Editing a nanobody against a recombinase-like domain

The nanobody covers a patch of helices and loops on its target, a recombinase-like domain-containing protein from Alphaproteobacteria. Every structure and binding effect described here is computed, not measured.

Target sequence: MSDIHSRLRNQSLGRPLTPEERALADALEAIFRTGTADFEELARALERDRVQRPSGAVGAWSAAVLEQELARINTSLDQAYAENGIGA

Starting nanobody: QVQLVESGGGLVQPGGSLRLSCVDSRSIAGYPLLNWYRQAPGKERELVAALLTDAYTYYADSVKGRFTISRDNAKNTVYLQMRDLKPEDTAVYYCNLQTARSGGNGPWGQGTQVTVSS

The predicted pose of the binder on its target:
């Protein structure tokens, strides 16, 4: 049990997180720790900190990009869980 | 303007449990970021928990392991399950729903009072 702090660990029972997905999760936690829970400010902070987009796409972070990246990750994790995890 | 209604607060002994609810008159499925804040008398409002797109969950260190944020889109409700409550959890609790689109922060409700006292 090397990492019990990430919500993504429970969703990743069907596959391991990529290094980029882990980095995004860690960056989001750090931003939330400052008390920030504004969706646009999350995106600005990710851009300021030069966090790599997990999709590998080139381009700046924005609120729309963050929503798209998270939707892509969530769909991929849910699909892996349905194929390899418990339930479904 | 969306009308948020928090409920489920009350007076509880230390070690007790409560489940807070936040109901929106419109669908919550369009809000990728769902937050719970609390504000104790004489203190600033603080972020307690956040649920980002069902993929990422944040909890303040003071509540981690004791509180769980969740949502039920069919009931149009956001929950905060609180366990092992402590006197320092005494506060008015507010939910907040956010979208990546115009408007930035969503509206605040009136909150629900949680009092933890022996």
């Amino acid at each position: 049990m090397s990492d019990i702090h990430s919500r993504l660990r429970n969703q990743s029972l069907g596959r391991p997180l990529t290094p980029e997905e882990r980095a995004l999760a860690d960056a989001l936690e750090a931003i939330f720790r400052t008390g920030t829970a504004d969706f646009e400010e999350l995106a600005r902070a990710l851009e300021r900190d030069r966090v790599q987009r997990p999709s590998g796409a080139v381009g700046a972070w924005s609120a729309a990009v963050l929503e798209q990246e998270l939707a892509r990750i969530n769909t991929s994790l849910d699909q892996a869980y349905a194929e390899n995890g418990i339930g479904a | 303007q969306v009308q948020l209604v928090e409920s489920g607060g009350g007076l509880v002994q230390p070690g007790g449990s409560l489940r807070l609810s936040c109901v929106d008159s419109r669908s919550i499925a369009g809000y990728p970021l769902l937050n719970w804040y609390r504000q104790a008398p004489g203190k600033e409002r603080e972020l307690v928990a956040a649920l980002l797109t069902d993929a990422y969950t944040y909890y303040a260190d003071s509540v981690k392991g004791r509180f769980t944020i969740s949502r039920d889109n069919a009931k149009n409700t956001v929950y905060l399950q609180m366990r092992d409550l402590k006197p320092e959890d005494t506060a008015v609790y507010y939910c907040n729903l956010q979208t990546a689109r115009s408007g930035g922060n969503g509206p605040w409700g009136q909150g629900t009072q949680v009092t933890v006292s022996s």

Numbering runs sequentially along each chain, without an antibody scheme. Target helices supply hydrophobic L28, F32, F39 and L70 and charged E29, R33 and E67, while loops supply R7, L8 and A37. Edits are always to the binder, and each trial is compared with the template, the best design so far.

Trial 1. Y56L changes a CDR2 tyrosine lying against target L8, A25 and L28, and A100Y changes a CDR3 alanine against target F39, A63 and E67. Taken together, the edits appear to disfavor predicted binding. Binder L56 keeps only target L28, and Y100 loses target A63. Leucine may cover too little surface, or tyrosine may be too bulky for its site.

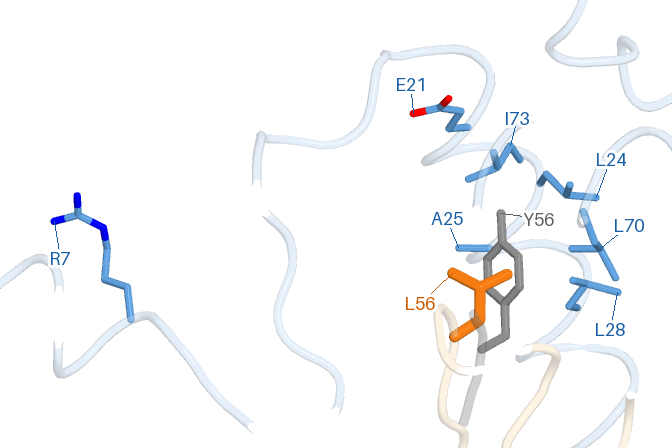
Y56L near target A25, L28 and L70, with the old side chain gray, the new one orange and target residues blue. Only one of the repeated predictions is pictured each time, with dashes for its possible hydrogen bonds; the text follows the consensus of the predictions, so the two can differ.

Trial 2. L33I alters a CDR1 leucine touching target F32, A37 and F39, and D54L alters a CDR2 aspartate that grazes target N74. Predicted binding after these edits is greatly reduced. No reliable bound structure emerges. Isoleucine branches closer to the backbone than leucine and may fit poorly, though D54L could also be responsible.

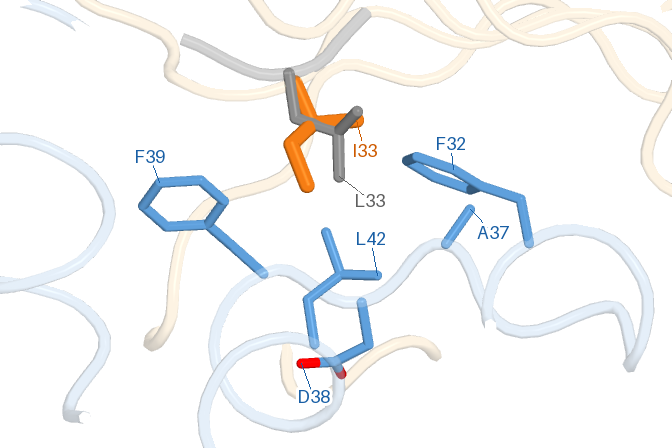
L33I, overlaid on the template's pose, near target F32, A37 and F39.

Trial 3. A50M lengthens a CDR2 residue resting on target F32, and R101N replaces a CDR3 arginine that brushes target E40. The computed binding outlook is negative. Binder M50 reaches target E29 as well, but the nanobody shifts, and its L33 and N35 lose their hold on target A37. The longer side chain may wedge the partners out of register.

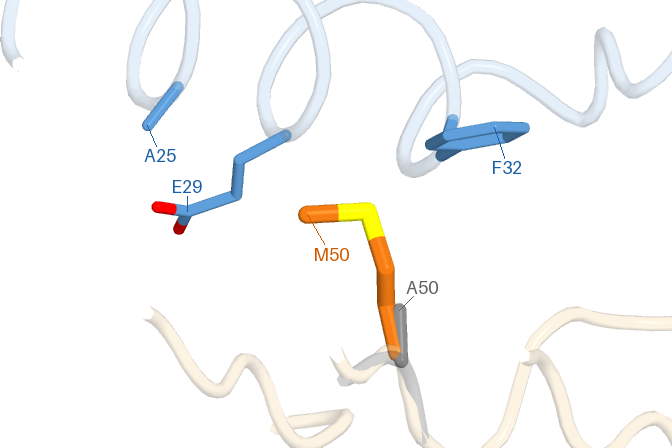
A50M near target A25, E29 and F32, with the old binder overlaid on the new pose.

Trial 4. N35W replaces a CDR1 asparagine hydrogen-bonded to the target's A37 backbone, and Y58K replaces a CDR2 tyrosine against target F32 and R33. Under these edits, the interface is predicted to become much weaker. The model cannot place the binder with confidence. Tryptophan probably cannot reproduce the hydrogen bond, and lysine would bring positive charge toward target R33.

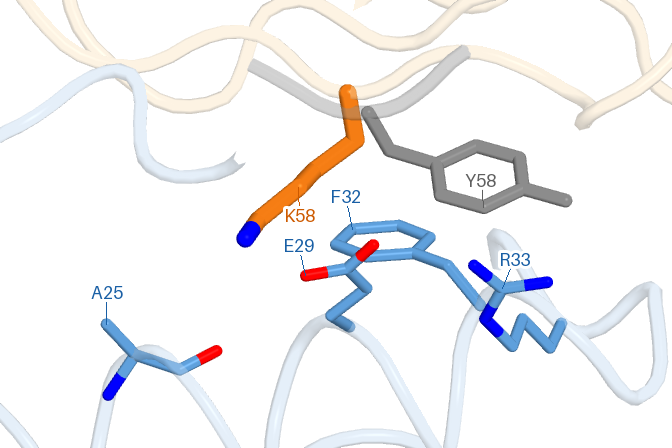
Y58K, overlaid on the template's pose, near target E29, F32 and R33.

Trial 5. A55N changes a CDR2 alanine touching target N74, and A100L enlarges the residue against target F39, A63 and E67. The variant's modelled grip loosens. Binder N55 makes only glancing contact. Binder L100 adds target A64, but binder Q98 loses its hydrogen bonds to the target's A37 and F39 backbone, and binder K64 its salt bridge to target E29. The extra packing may come at the expense of these polar anchors.

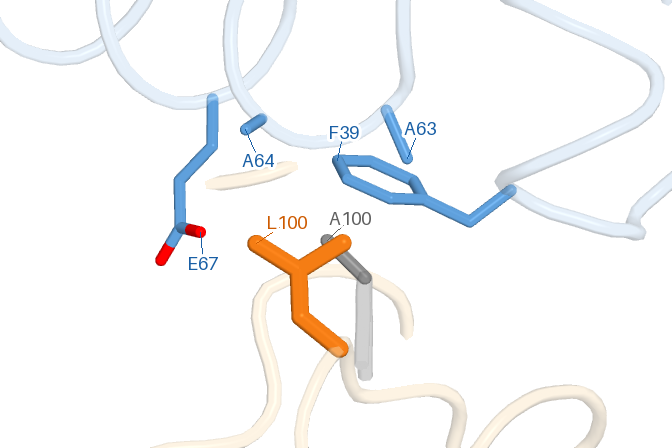
A100L near target F39, A63, A64 and E67.

Trial 6. L33V shortens the leucine on target F32, A37 and F39, L52Y replaces a CDR2 leucine on target L28, F39 and L70, and A55K replaces the alanine on target N74. Together they appear to disfavor predicted binding strongly. In a shifted pose, binder V33 keeps only target F39, and K55 meets target L13. Binder Y52 hydrogen-bonds to the target's A25 backbone but leaves F39, while binder N35 loses its hydrogen bond. Reshaping the hydrophobic center probably unseats the nanobody.

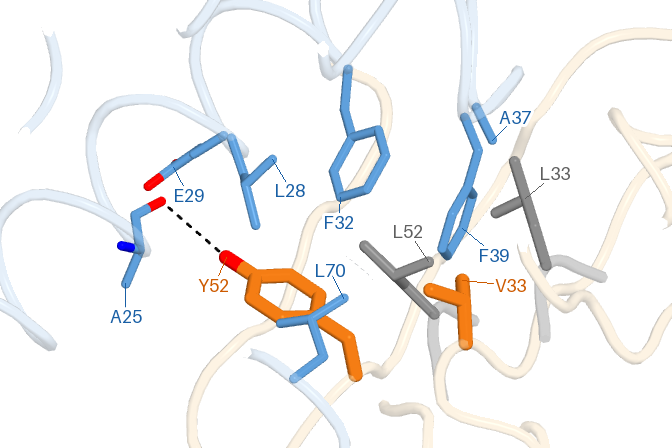
L52Y and L33V near target A25, L28, F32, F39 and L70.

Trial 7. L33V is now paired with A100Y. Both original residues touch target F39, with binder L33 also on target F32 and A37, and binder A100 on target A63 and E67. Predicted binding is sharply reduced. No dependable pose is found. Shrinking one neighbor of target F39 while enlarging another may spoil the fit around its ring.

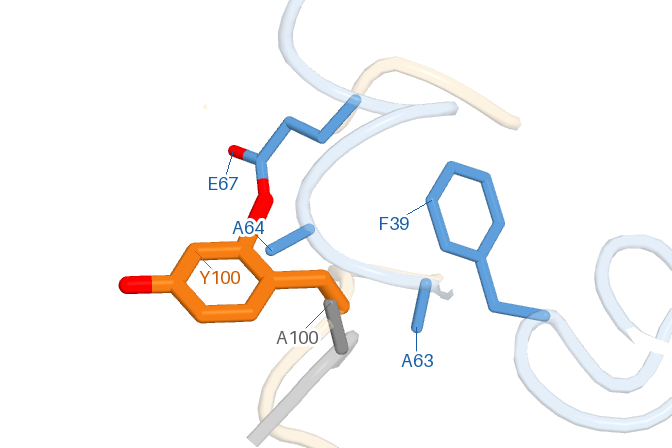
A100Y near target F39, A63, A64 and E67.

Trial 8. Y56R replaces the tyrosine on target L8, A25 and L28, and N105Y changes a CDR3 residue with no persistent target contact. The computed outlook is strongly negative. The binder's placement becomes uncertain. A charge against this nonpolar patch is the likelier cause, although the edits are not separated.

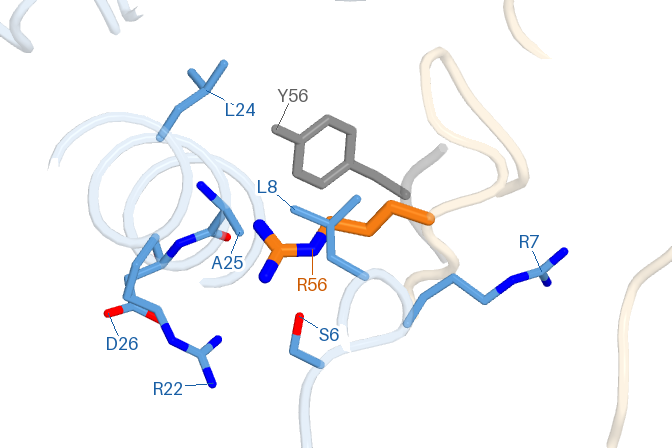
Y56R, overlaid on the template's pose, near target R7, L8, L24 and A25.

Trial 9. P32R replaces a CDR1 proline against target F39 and E67, and R101D reverses a charge that grazes target E40. The interface is predicted to become stronger. Binder R32 keeps both contacts and forms a salt bridge with target E67, while D101 stays peripheral. Binder L33 gains target D38 and binder L52 gains target L42, though binder A100 loses target A63. The new charge pair is a plausible reason, and both edits enter the template.

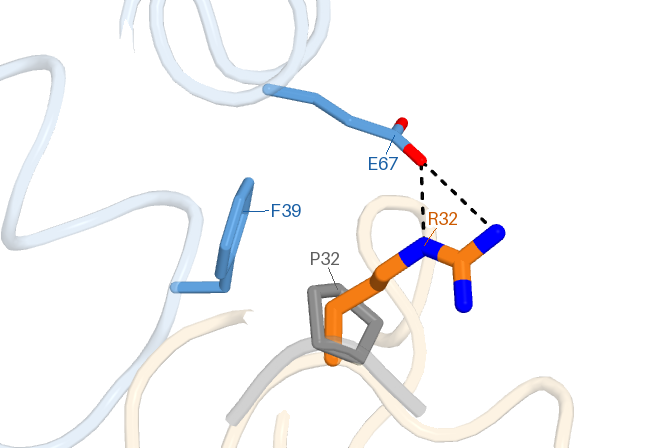
P32R beside target F39 and E67.

Trial 10. L52R replaces the leucine on target L28, F39, L42 and L70. Y56R replaces the tyrosine on target L8, A25 and L28, which now also hydrogen-bonds to the A25 backbone. The modelled grip loosens greatly. No credible complex results, probably because burying charges among hydrophobic side chains strips them of water without adequate compensation.

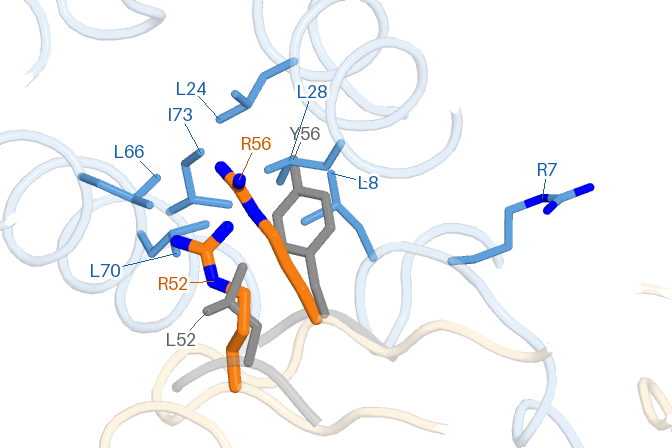
Y56R and L52R, overlaid on the template's pose, near target L8, L28 and L70.

Trial 11. A50L enlarges the alanine on target F32, and L52I rebranches the leucine on target L28, F39, L42 and L70. The pair appears to disfavor predicted binding strongly. Binder L50 still touches target F32, but the pose moves, I52 retains only target L70, and binder N35 loses its hydrogen bond. Both edits are nonpolar, so shape is the likely problem.

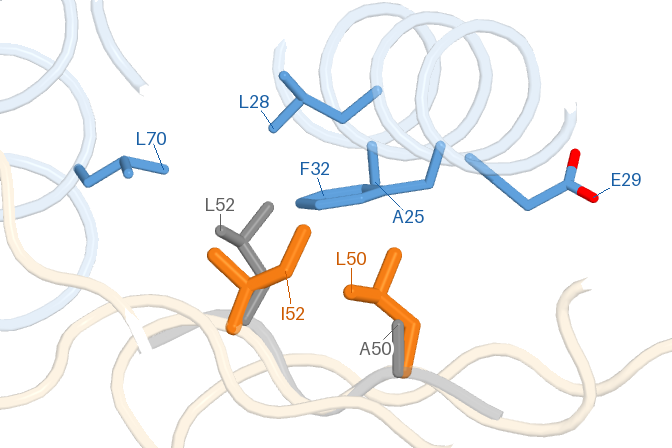
L52I and A50L near target L28, F32 and L70, with the old binder overlaid on the new pose.

Trial 12. Y59Q changes a CDR2 residue without steady target contact, and N96I changes a CDR3 residue that skims target A37. Predicted binding is reduced. Neither new residue holds the target, yet the pose shifts, breaking hydrogen bonds from binder T57 to target R7 and from binder Q98 to target F39. Direct contacts do not explain this result.

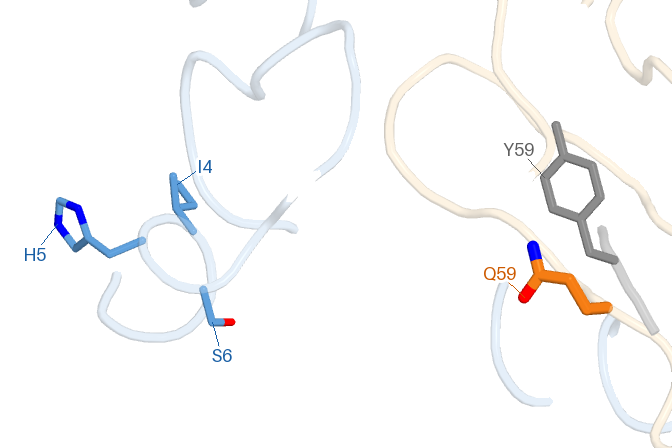
Y59Q with target I4, H5 and S6.

Trial 13. L52F enlarges the leucine on target L28, F39, L42 and L70, D54E lengthens an aspartate grazing target R9 and N74, and Y56A removes the ring on target L8, A25 and L28. The computed outlook is strongly negative. As the binder shifts, its F52 trades target F39 for F32, A56 keeps only target A25, and E54 approaches the like-charged target D78. The salt bridge from binder R32 also breaks. Lost packing and repulsion may both contribute.

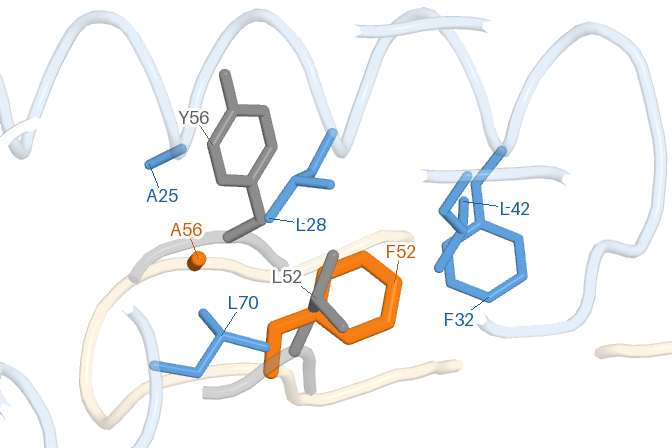
L52F and Y56A near target A25, L28, F32 and L70, with the old binder overlaid on the new pose.

Trial 14. Y56F removes the hydroxyl from the tyrosine that touches target L8, A25 and L28 and hydrogen-bonds to the A25 backbone. T99I changes a CDR3 threonine grazing target F39. The interface is predicted to become weaker. Binder F56 lies against target L24, A25, L28, L70 and I73, while I99 makes no lasting contact. The pose shifts, binder T57 loses its bond to target R7, and binder D54 nears target D78. These changes may outweigh the wider packing.

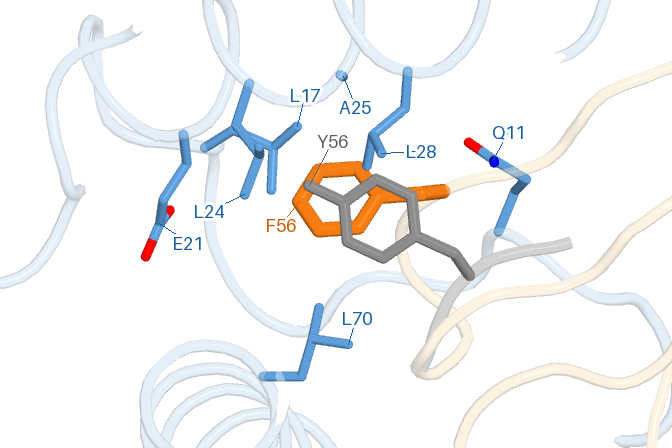
Y56F near target L24, A25, L28 and L70.

Trial 15. A50S alters the alanine on target F32, T57N a CDR2 threonine whose backbone pairs with target R7, and Y58K the tyrosine on target E29, F32 and R33. The modelled grip loosens markedly. The prediction settles on no trustworthy pose. Two nonpolar contacts with target F32 become more polar at once, which may be the cause.

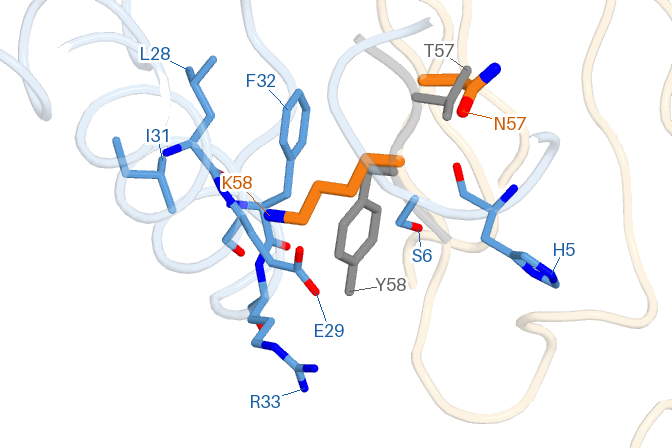
Y58K and T57N, overlaid on the template's pose, near target S6, E29, F32 and R33.

Trial 16. T53S removes a methyl group from a CDR2 threonine against target F39 and L70, and Y56F again alters the tyrosine on target L8, A25 and L28. Together they appear to favor predicted binding. Binder S53 keeps target L70, and F56 covers the same residues as in trial 14. Binder T57 again loses its backbone bond, but the nanobody does not shift. Phenylalanine's effect thus seems to depend on its partner edit, and serine may give it room to settle. Both edits join the template.

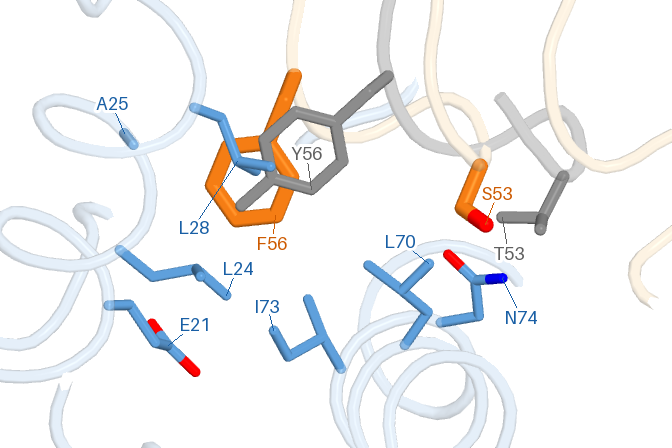
Y56F and T53S near target L24, A25, L28, L70 and I73.

Trial 17. L33Y replaces the leucine on target F32, A37, D38 and F39, L52F the leucine on target L28, F39, L42 and L70, and A100N the alanine on target F39 and E67. Predicted binding is greatly reduced. No convincing pose remains. All three edits add bulk around target F39, which probably crowds the site.

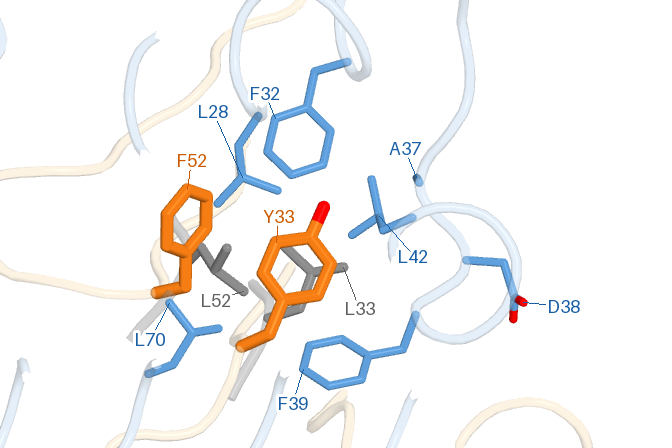
L33Y and L52F, overlaid on the template's pose, near target L28, F32, F39 and L70.

Trial 18. Y58V shrinks the tyrosine on target E29, F32 and R33, and T99I changes the threonine grazing target F39. The computed outlook is strongly negative. The binder cannot be positioned reliably. Valine, like lysine earlier, may lack the broad face needed at position 58, though T99I could share the blame.

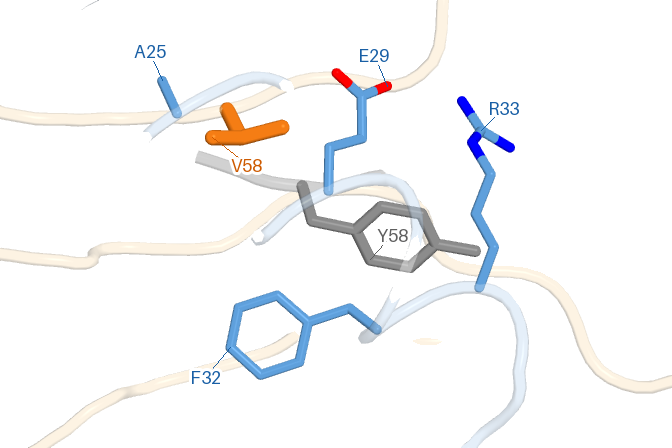
Y58V, overlaid on the template's pose, near target E29, F32 and R33.

Trial 19. A55V enlarges an alanine now only brushing target R9, I73, N74 and L77, A100V enlarges the alanine on target F39 and E67, and N105R changes a residue without steady contact. The interface is predicted to become stronger. Binder V55 meets target L8, L70 and N74, V100 regains target A63, and R105 stays unengaged. Binder S53 gains a hydrogen bond to target E67, while binder F56 gives up target L24 and I73. The compact valines probably fill gaps without crowding. All three edits are kept.

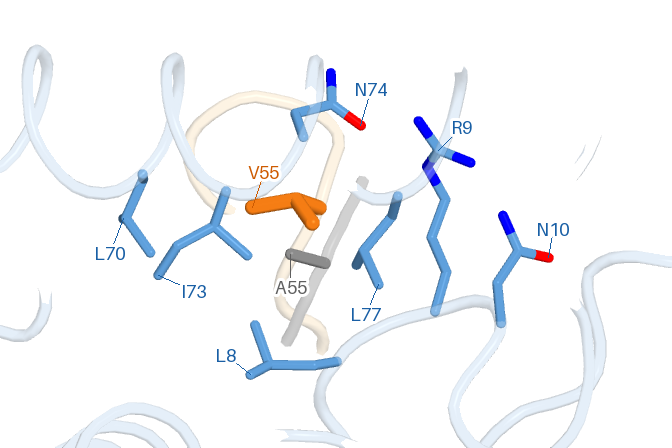
A55V near target L8, L70 and N74.

This design is the best overall and is predicted to bind far better than the start, with a confidently modelled interface. It carries P32R, T53S, A55V, Y56F, A100V, R101D and N105R.

Final nanobody: QVQLVESGGGLVQPGGSLRLSCVDSRSIAGYRLLNWYRQAPGKERELVAALLSDVFTYYADSVKGRFTISRDNAKNTVYLQMRDLKPEDTAVYYCNLQTVDSGGRGPWGQGTQVTVSS

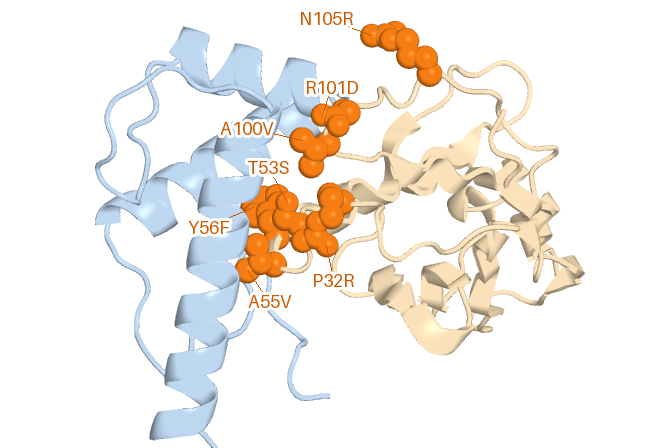
The final complex, with the target pale blue, the binder pale orange and side chains that differ from the start as orange spheres.

Because the edits came in groups, the preferences at single positions are inferences. The predictions favor a closely fitted hydrophobic center over target L28, F32, F39 and L70, with leucines at binder positions 33 and 52, alanine at 50, and aromatic rings at 56 and 58. Small side chains suit the edges, with serine at 53 and valine at 55 and 100.

Around this center, the predictions favor binder R32 paired with target E67, and framework D61 and K64 paired with target R33 and E29. They also favor keeping the hydrogen bonds from binder N35 and Q98 to the target's A37 and F39 backbone, and from binder T57 to target R7, a bond present again in the final model. They disfavor charge at binder positions 52, 56 and 58, rebranching or resizing the two central leucines, and bulky side chains at 35, 50 or 100.